The target is a type II secretion system protein from Gammaproteobacteria.

Target sequence: MTFLQHALLGFALVTTCSAAHSSETSEQAQVALELQQMLDAARQYQADTGKALPITSDTDLAYGYLAIDHLIENPGVKGWNGPYLPYNNDWFGFEQYVAHPEYIAAQLLAKQDTQWSKGSTPEGCNASSQKCKVASCIWSVPEHVAKGINQQFDGVWNDSDVDSEGLVRFEGGLVWIVCMTGQDY

Starting minibinder: MSKSDREKVEEKKRELADMGLSEREVAETIIVGMALILAGVDPFSMTPEELYEEWKRRKAERERRR

This is the structural model for those sequences.
Amino acid sequence: MTFLQHALLGFALVTTCSAAHSSETSEQAQVALELQQMLDAARQYQADTGKALPITSDTDLAYGYLAIDHLIENPGVKGWNGPYLPYNNDWFGFEQYVAHPEYIAAQLLAKQDTQWSKGSTPEGCNASSQKCKVASCIWSVPEHVAKGINQQFDGVWNDSDVDSEGLVRFEGGLVWIVCMTGQDY
Amino acid sequence: MSKSDREKVEEKKRELADMGLSEREVAETIIVGMALILAGVDPFSMTPEELYEEWKRRKAERERRR
């Protein structure tokens, strides 16, 4: 009697855990894929045009925000053979954001290849910077998605609000932002 | 059921437009909201008037530095 009851509960638990795990892995995998596709799109733009995406002047240049909307609409650059990303809209006419169908925004950055500070810090690239990376970011992902992607690519579950180094970095708070570092800028 | 973060942004945009702000003012105020998120301040809990006042404050500070 008791053994049979524990066996039935064990079957139900395993089934429930499998379904929950599968759903969680699917969102994590989708966000990681999009971060990689954004980096690949920036590479293809540079291969086609011979130019890096420009750092926008719409905000403080020290943040290194790239004109990601140039991957969606031809900015008039010779060799452009886009669109390079499947996003349909720029973000309210601003070059540095594109609309994401689920999250707040998608963004590309030119950041110094150093440990990033938490919060709004001016660690973007400029003409005097020696070592820069392109980074893709998605705003307002779930916390567990950001941390899961970090574990997947950097091999460590970081249970803090900030991951400031490695391939995947994140910043948490009201909104979780997950980034993936890629090619040289 | 809570709104998606994208729906919250669109609602804030409409609220700012309803105040009679120009399209440029609405867009710039939304960008201030993005900066507030990075600073750990919740723009979605602010009224559209409060958010616009923050934009004006930041604009005045930038003009003083020039």
């Amino acid at each position: 009697m008791t053994f049979l009851q524990h066996a039935l509960l064990g079957f139900a638990l395993v089934t429930t855990c499998s379904a929950a795990h599968s759903s969680e892995t699917s969102e994590q995998a989708q966000v990681a894929l999009e971060l990689q596709q954004m980096l690949d799109a920036a590479r293809q733009y540079q291969a086609d045009t011979g130019k890096a995406l420009p750092i926008t002047s719409d905000t403080d240049l020290a943040y290194g925000y790239l004109a990601i909307d140039h991957l969606i609409e031809n900015p008039g650059v010779k060799g452009w053979n886009g669109p390079y990303l499947p996003y349909n809209n720029d973000w309210f006419g601003f070059e540095q954001y594109v609309a994401h169908p689920e999250y707040i925004a998608a963004q590309l950055l030119a950041k110094q290849d150093t440990q990033w500070s938490k919060g709004s810090t001016p660690e973007g690239c400029n003409a005097s910077s020696q070592k820069c990376k392109v980074a893709s970011c998605i705003w307002s992902v779930p916390e567990h998605v950001a941390k899961g992607i970090n574990q997947q690519f950097d091999g460590v579950w970081n249970d803090s609000d900030v991951d400031s180094e490695g391939l995947v970095r994140f910043e948490g708070g009201l909104v979780w932002i997950v980034c993936m570092t890629g090619q040289d800028y | 059921m809570s709104k998606s973060d994208r729906e919250k942004v669109e609602e804030k945009k409409r609220e700012l437009a309803d105040m009679g702000l120009s399209e440029r003012e609405v867009a710039e105020t939304i960008i201030v909201g993005m900066a507030l998120i990075l600073a750990g301040v919740d723009p979605f809990s602010m009224t559209p008037e409060e958010l616009y006042e923050e934009w004006k404050r930041r604009k005045a500070e930038r003009e003083r530095r020039r």

Every structure and binding verdict here is a computed prediction rather than a measurement.

## Positions 34 and 40

We begin with two binder changes: methionine 34 to glutamate in helix 2, and glycine 40 to methionine in a loop. The starting design has no reliable placement on the target, so their contacts are unknown. The predicted verdict: destabilizing for binding. The mutant cannot be placed reliably either, leaving the loss unexplained, and the start remains the current lead.

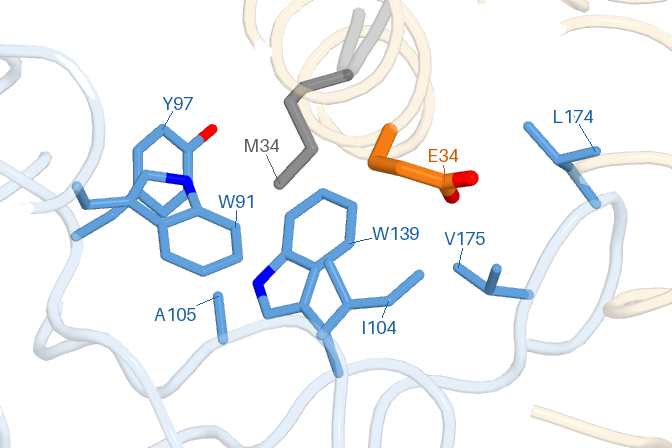
Methionine 34 to glutamate, old side chain gray and new orange, with target residues including Trp91, Tyr97 and Trp139 in blue. These views use one predicted model apiece and draw its polar contacts as dashes; the text counts only contacts that most of the models share.

## Position 9

Next is valine 9 to methionine in helix 1, again with no trustworthy prior contacts. Predicted affinity seems to stay about where it was. Met9 only grazes target Ile104, probably too lightly to matter, and we keep valine.

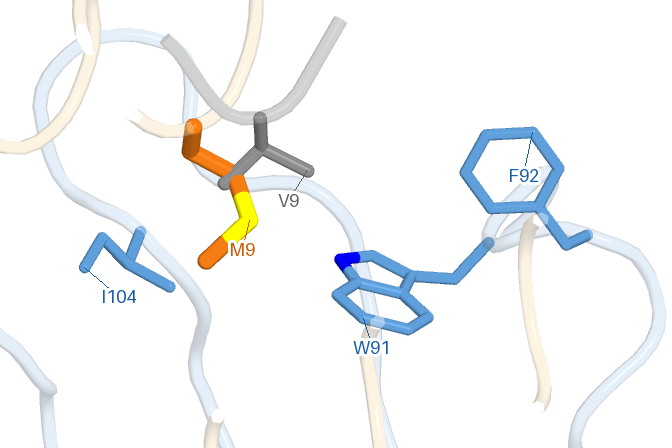
Valine 9 to methionine, with target Trp91, Phe92 and Ile104.

## Position 35

Now take alanine 35 to aspartate in helix 2, where the alanine's partners are likewise unknown. The mutant is predicted to engage the target more strongly, and becomes the current lead. Asp35 brushes target Tyr63 and Tyr65. A carboxylate may suit their polar edges, but such faint contacts hardly explain the gain.

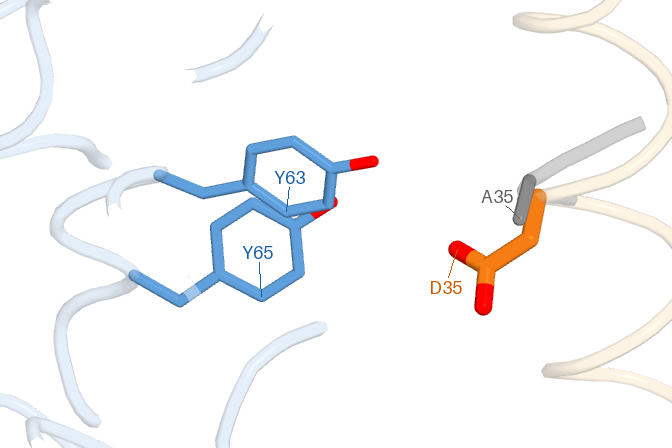
Alanine 35 to aspartate, with target Tyr63 and Tyr65.

## Positions 23 and 27

Still in helix 2, we pair glutamate 23 to lysine with alanine 27 to tyrosine. Glu23 has no lasting contact, while Ala27 rests against target Phe94. Modelled binding is better than the current lead's, and both changes carry forward.

Tyr27 hydrogen-bonds to the backbone of target Asp90 and nestles against Trp91, Phe92 and Phe94. Lys23 finds no steady partner here, while binder Arg6 gains packing against target Tyr103. Tyrosine plausibly suits this patch, offering a ring to the aromatics and a hydroxyl to the backbone, but we cannot credit either change alone.

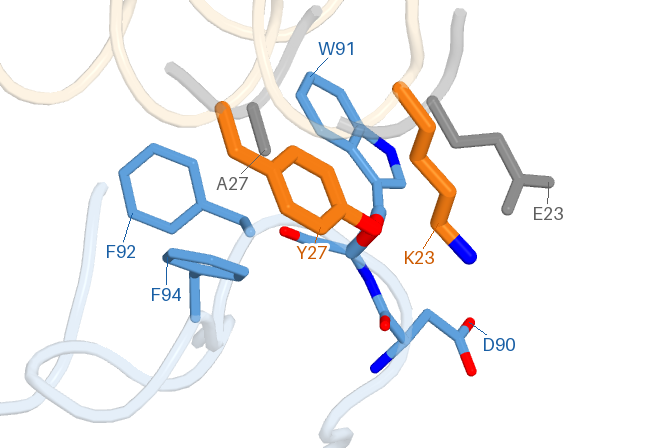
Alanine 27 to tyrosine and glutamate 23 to lysine, with target Asp90, Trp91, Phe92 and Phe94.

## Positions 24 and 27

This mutant combines arginine 24 to tyrosine with tyrosine 27 to phenylalanine. Arg24, also in helix 2, lies against target Phe94, and Tyr27 has the contacts just described. Carrying both changes, the binder is predicted to bind far worse. It no longer docks convincingly. Losing the hydrogen-bonding hydroxyl may be responsible, but so may the new ring at 24.

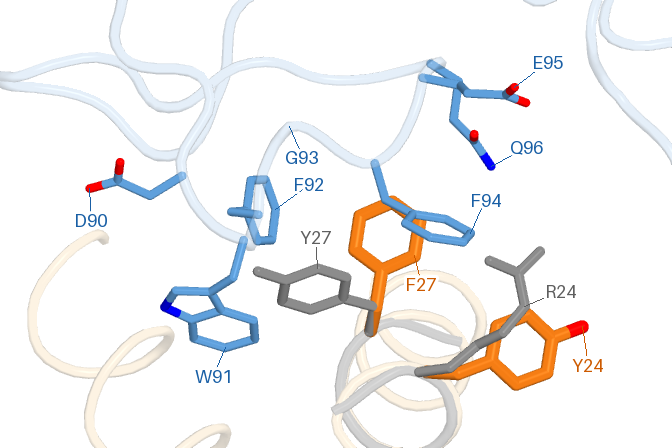
Arginine 24 to tyrosine and tyrosine 27 to phenylalanine, laid onto the earlier pose, with target Asp90 through Gln96.

## Positions 23 and 62

Here we have lysine 23 to arginine and, in helix 3, arginine 62 to tryptophan. Lys23 lacks a steady partner, and Arg62 skims target Asp58. The pair is predicted to be highly detrimental to binding. Arg23 reaches target Phe92, but Trp62 holds onto nothing and the binder shifts. Its Met34 loses target Ile104, and its Leu38 loses target Tyr63. That rearrangement may be the cost, whichever change drives it.

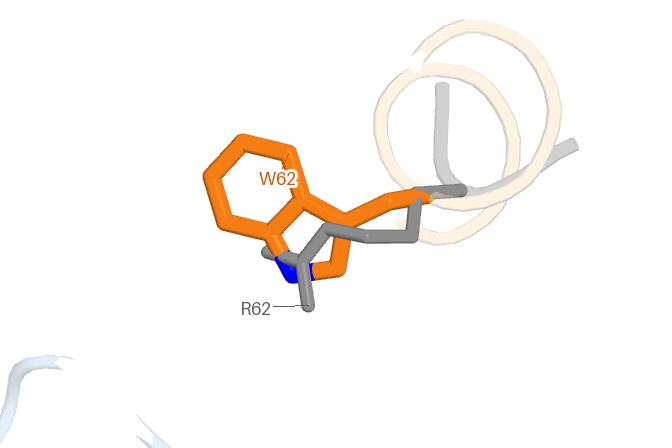
Arginine 62 to tryptophan, with the old binder laid onto the new pose and no target residue near enough to draw.

## Position 26

Valine 26 to isoleucine alters a helix 2 residue with no persistent target contact. The computed verdict: neutral for binding. Isoleucine makes none either, so its extra carbon presumably has nothing to grip. Valine stays.

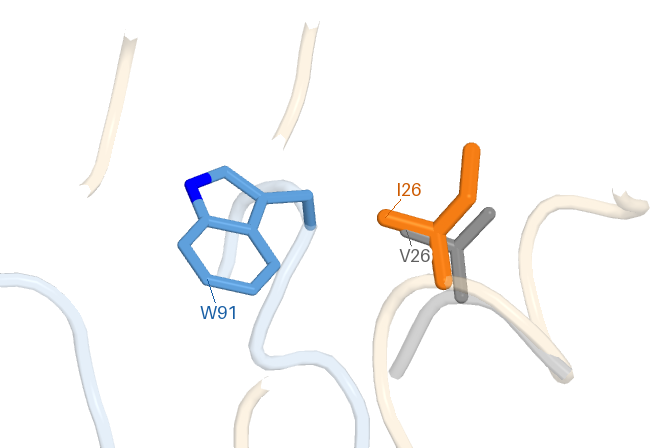
Valine 26 to isoleucine, with target Trp91.

## Position 23

Consider lysine 23 to tyrosine, replacing a side chain with no steady hold on the target. Predicted affinity comes out far lower. The mutant has no dependable placement. A rigid ring may fit poorly beside the target's aromatic loop, though the contacts do not establish that.

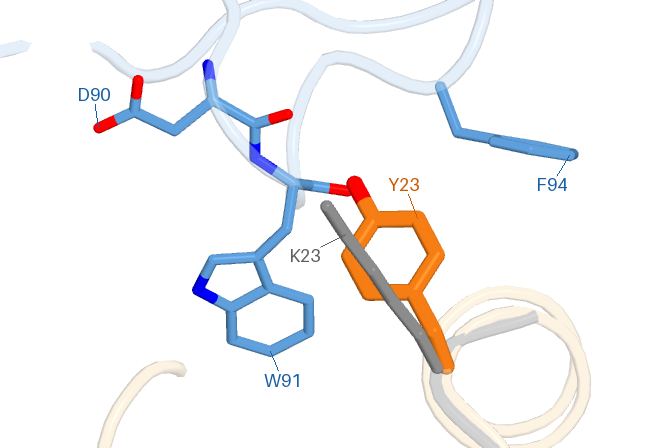
Lysine 23 to tyrosine, laid onto the earlier pose, with target Asp90, Trp91 and Phe94.

## Glutamine at position 6

In helix 1, we change arginine 6 to glutamine. Arg6 hydrogen-bonds to the backbone of target Pro101 and lies along Pro101, Glu102 and Tyr103. The mutant is expected to engage far less strongly than the current lead. Gln6 keeps only the Glu102 contact, and binder Glu10 now sits near target Asp90, acid beside acid. Shorter and uncharged, glutamine probably cannot hold this loop as arginine does.

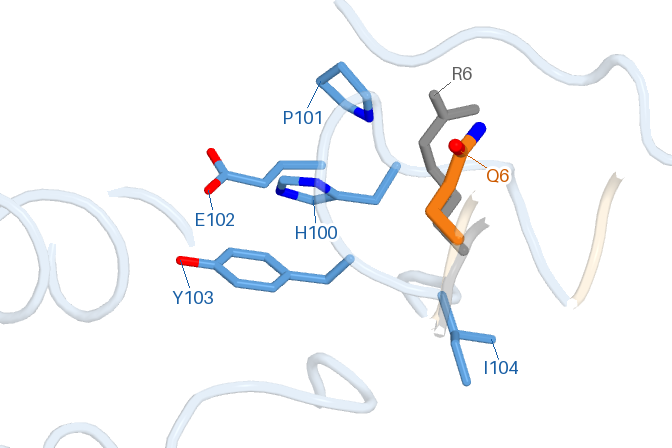
Arginine 6 to glutamine, with target His100 through Ile104.

## Position 44

Phenylalanine 44 to glutamine changes a loop residue that just reaches target Ile104. Modelled binding is far worse than the current lead's. Gln44 has no stable partner. Binder Ile37 picks up target Leu174, while binder Leu38 leaves target Tyr63. These small differences scarcely explain so large a loss; perhaps the ring supports the binder's own shape.

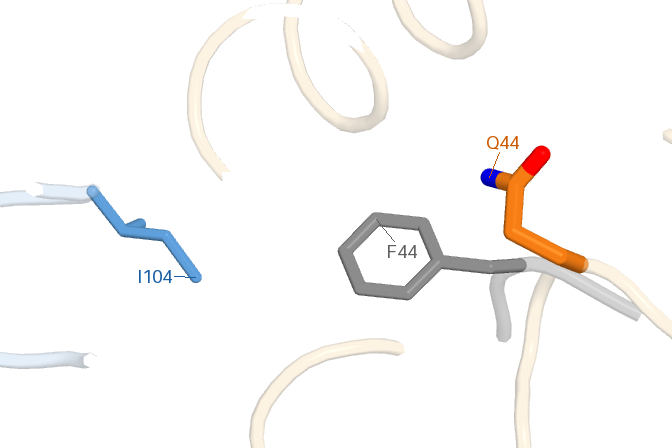
Phenylalanine 44 to glutamine, with target Ile104.

## Position 10

Glutamate 10 to arginine reverses a helix 1 charge that lightly touches target Trp91. With this change, the binder is predicted to bind worse. Arg10 finds no steady partner, not even the target's acidic Asp90, and binder Leu38 loses target Tyr63. The reversal apparently earns nothing in return.

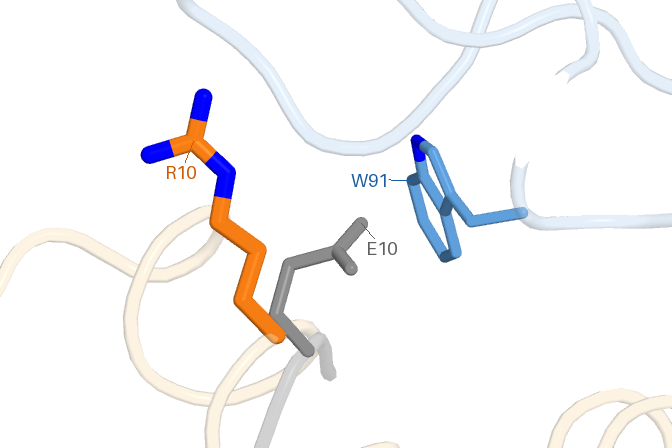
Glutamate 10 to arginine, with target Trp91.

## Position 62

Arginine 62 to glutamate reverses the charge that skims target Asp58. The prediction is that this harms binding. Glu62 makes no lasting contact. Binder Tyr27 gains target Gly93, but binder Arg6 and Leu38 lose target Tyr103 and Tyr63, respectively, and binder Glu10 approaches target Asp90. Repulsion between acids may be unsettling the interface.

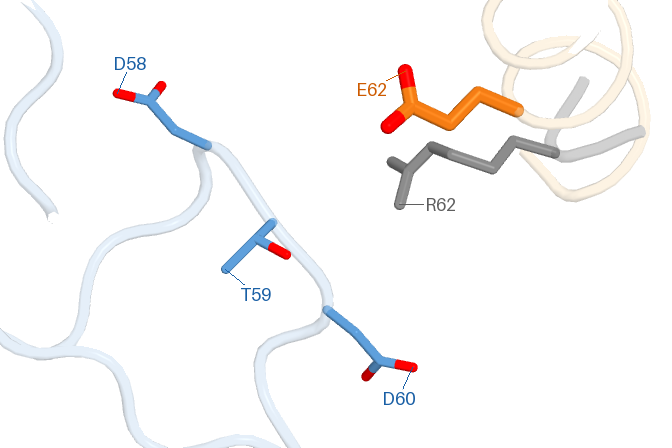
Arginine 62 to glutamate, with target Asp58, Thr59 and Asp60.

## Phenylalanine at position 6

Arginine 6 to phenylalanine replaces the side chain that hydrogen-bonds to target Pro101 and lines its loop. The predicted verdict: strongly destabilizing for binding. Phe6 merely grazes target His100, Glu102 and Tyr103, and binder Leu38 loses target Tyr63. Bulk without a charge or hydrogen-bond donor seems a poor match here.

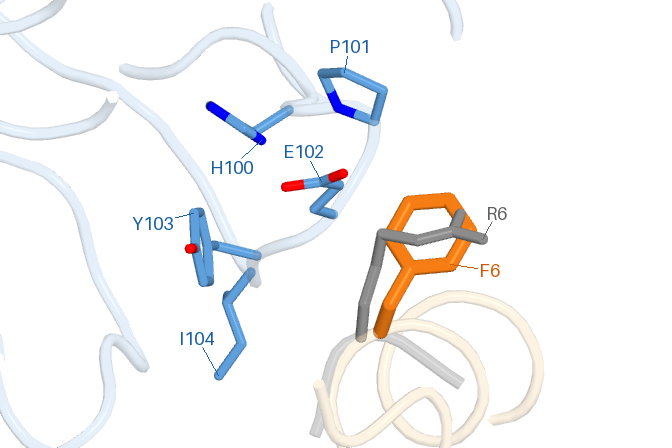
Arginine 6 to phenylalanine, with target His100 through Ile104.

## Lysine at position 6

Arginine 6 to lysine starts from those same contacts with target Pro101, Glu102 and Tyr103. It would seem to leave predicted affinity higher, and this mutant becomes the current lead.

Lys6 keeps all three packing partners and hydrogen-bonds to the backbone of target His100 instead. Binder Arg24 gains target Phe92. A flexible, positive donor probably suits this loop, with lysine perhaps fitting more neatly. Binder Leu38 loses target Tyr63 here too, so that loss alone is a poor explanation for earlier setbacks.

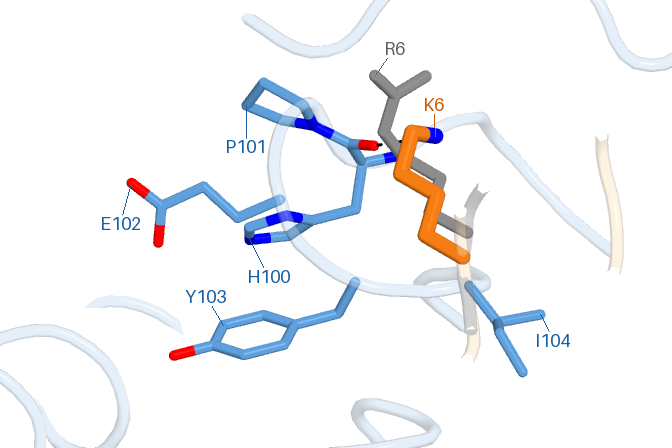
Arginine 6 to lysine, with target His100 through Ile104.

## Positions 27 and 37

Back in helix 2, tyrosine 27 to tryptophan comes with isoleucine 37 to glutamine. Tyr27 holds the target's Asp90 backbone and aromatic loop, while Ile37 sits against target Trp139 and Val175. The mutant is modelled as engaging far less strongly. No credible placement remains. Tryptophan may be too large, or glutamine too polar for its greasy neighbors; we cannot separate the two.

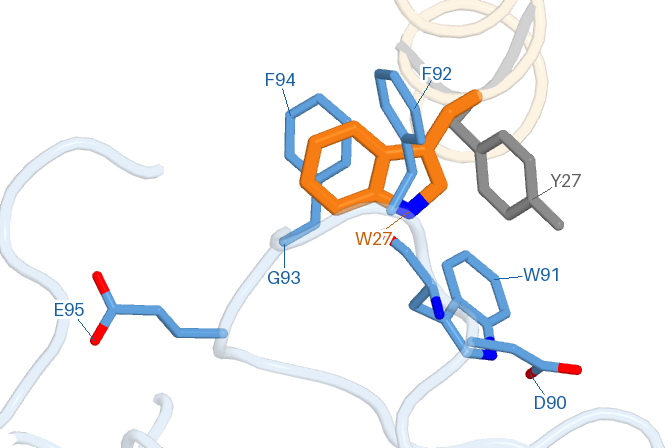
Tyrosine 27 to tryptophan, laid onto the earlier pose, with target Asp90 through Glu95.

## Position 39

Alanine 39 to methionine lengthens a helix 2 residue that brushes target Gly119. Computed binding is on par with the current lead's. Binder Leu38 regains target Tyr63, but Met39 has no consistent partner, so the added length seems unused. We keep alanine.

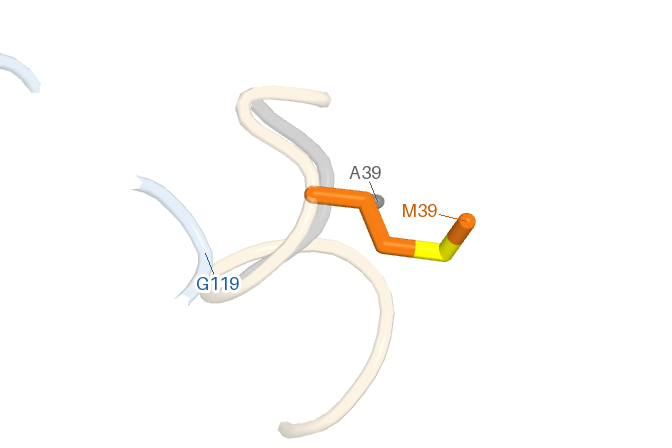
Alanine 39 to methionine, with target Gly119.

## Position 58

Arginine 58 to alanine trims a helix 3 residue with no sustained target contact. Carrying it, the binder is expected to bind like the current lead. Alanine makes no steady contact either, suggesting that this position matters little to the interface. Arginine stays.

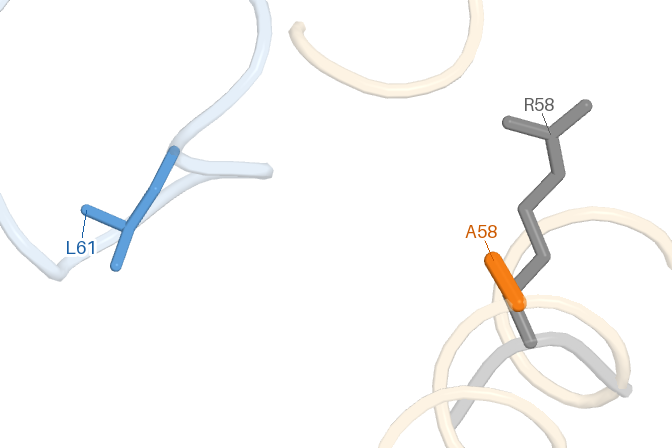
Arginine 58 to alanine, with target Leu61.

## The design and its interface

The best design carries arginine 6 to lysine, glutamate 23 to lysine, alanine 27 to tyrosine and alanine 35 to aspartate. It is predicted to bind far better than the start, with a confidently modelled interface.

Final sequence: MSKSDKEKVEEKKRELADMGLSKREVYETIIVGMDLILAGVDPFSMTPEELYEEWKRRKAERERRR

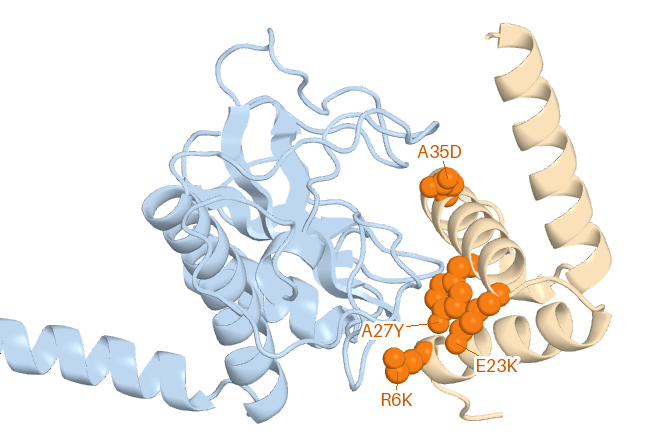
The final complex, with the target pale blue, the binder pale orange and side chains that differ from the start as orange spheres.

So what does this target want? The predictions favor a largely hydrophobic face on helix 2. Binder Tyr27 meets target Trp91, Phe92 and Phe94 while hydrogen-bonding to the Asp90 backbone. Binder Ile30, Ile31 and Met34 cover target Trp91, and binder Met34, Ile37 and Leu38 cover target Trp139. In the final model, the binder's charged Lys23, Arg24 and Glu28 border the aromatic patch.

On helix 1, they favor a flexible, positive hydrogen-bond donor at position 6, lysine ahead of arginine. They also favor aspartate at 35 and keeping Glu10, Phe44 and Arg62, despite their light contacts. They argue against glutamine or phenylalanine at 6, tyrosine at 23, glutamine at 44 and charge reversals at 10 or 62. They discourage replacing Tyr27 or Ile37 too, though that evidence comes only from paired changes.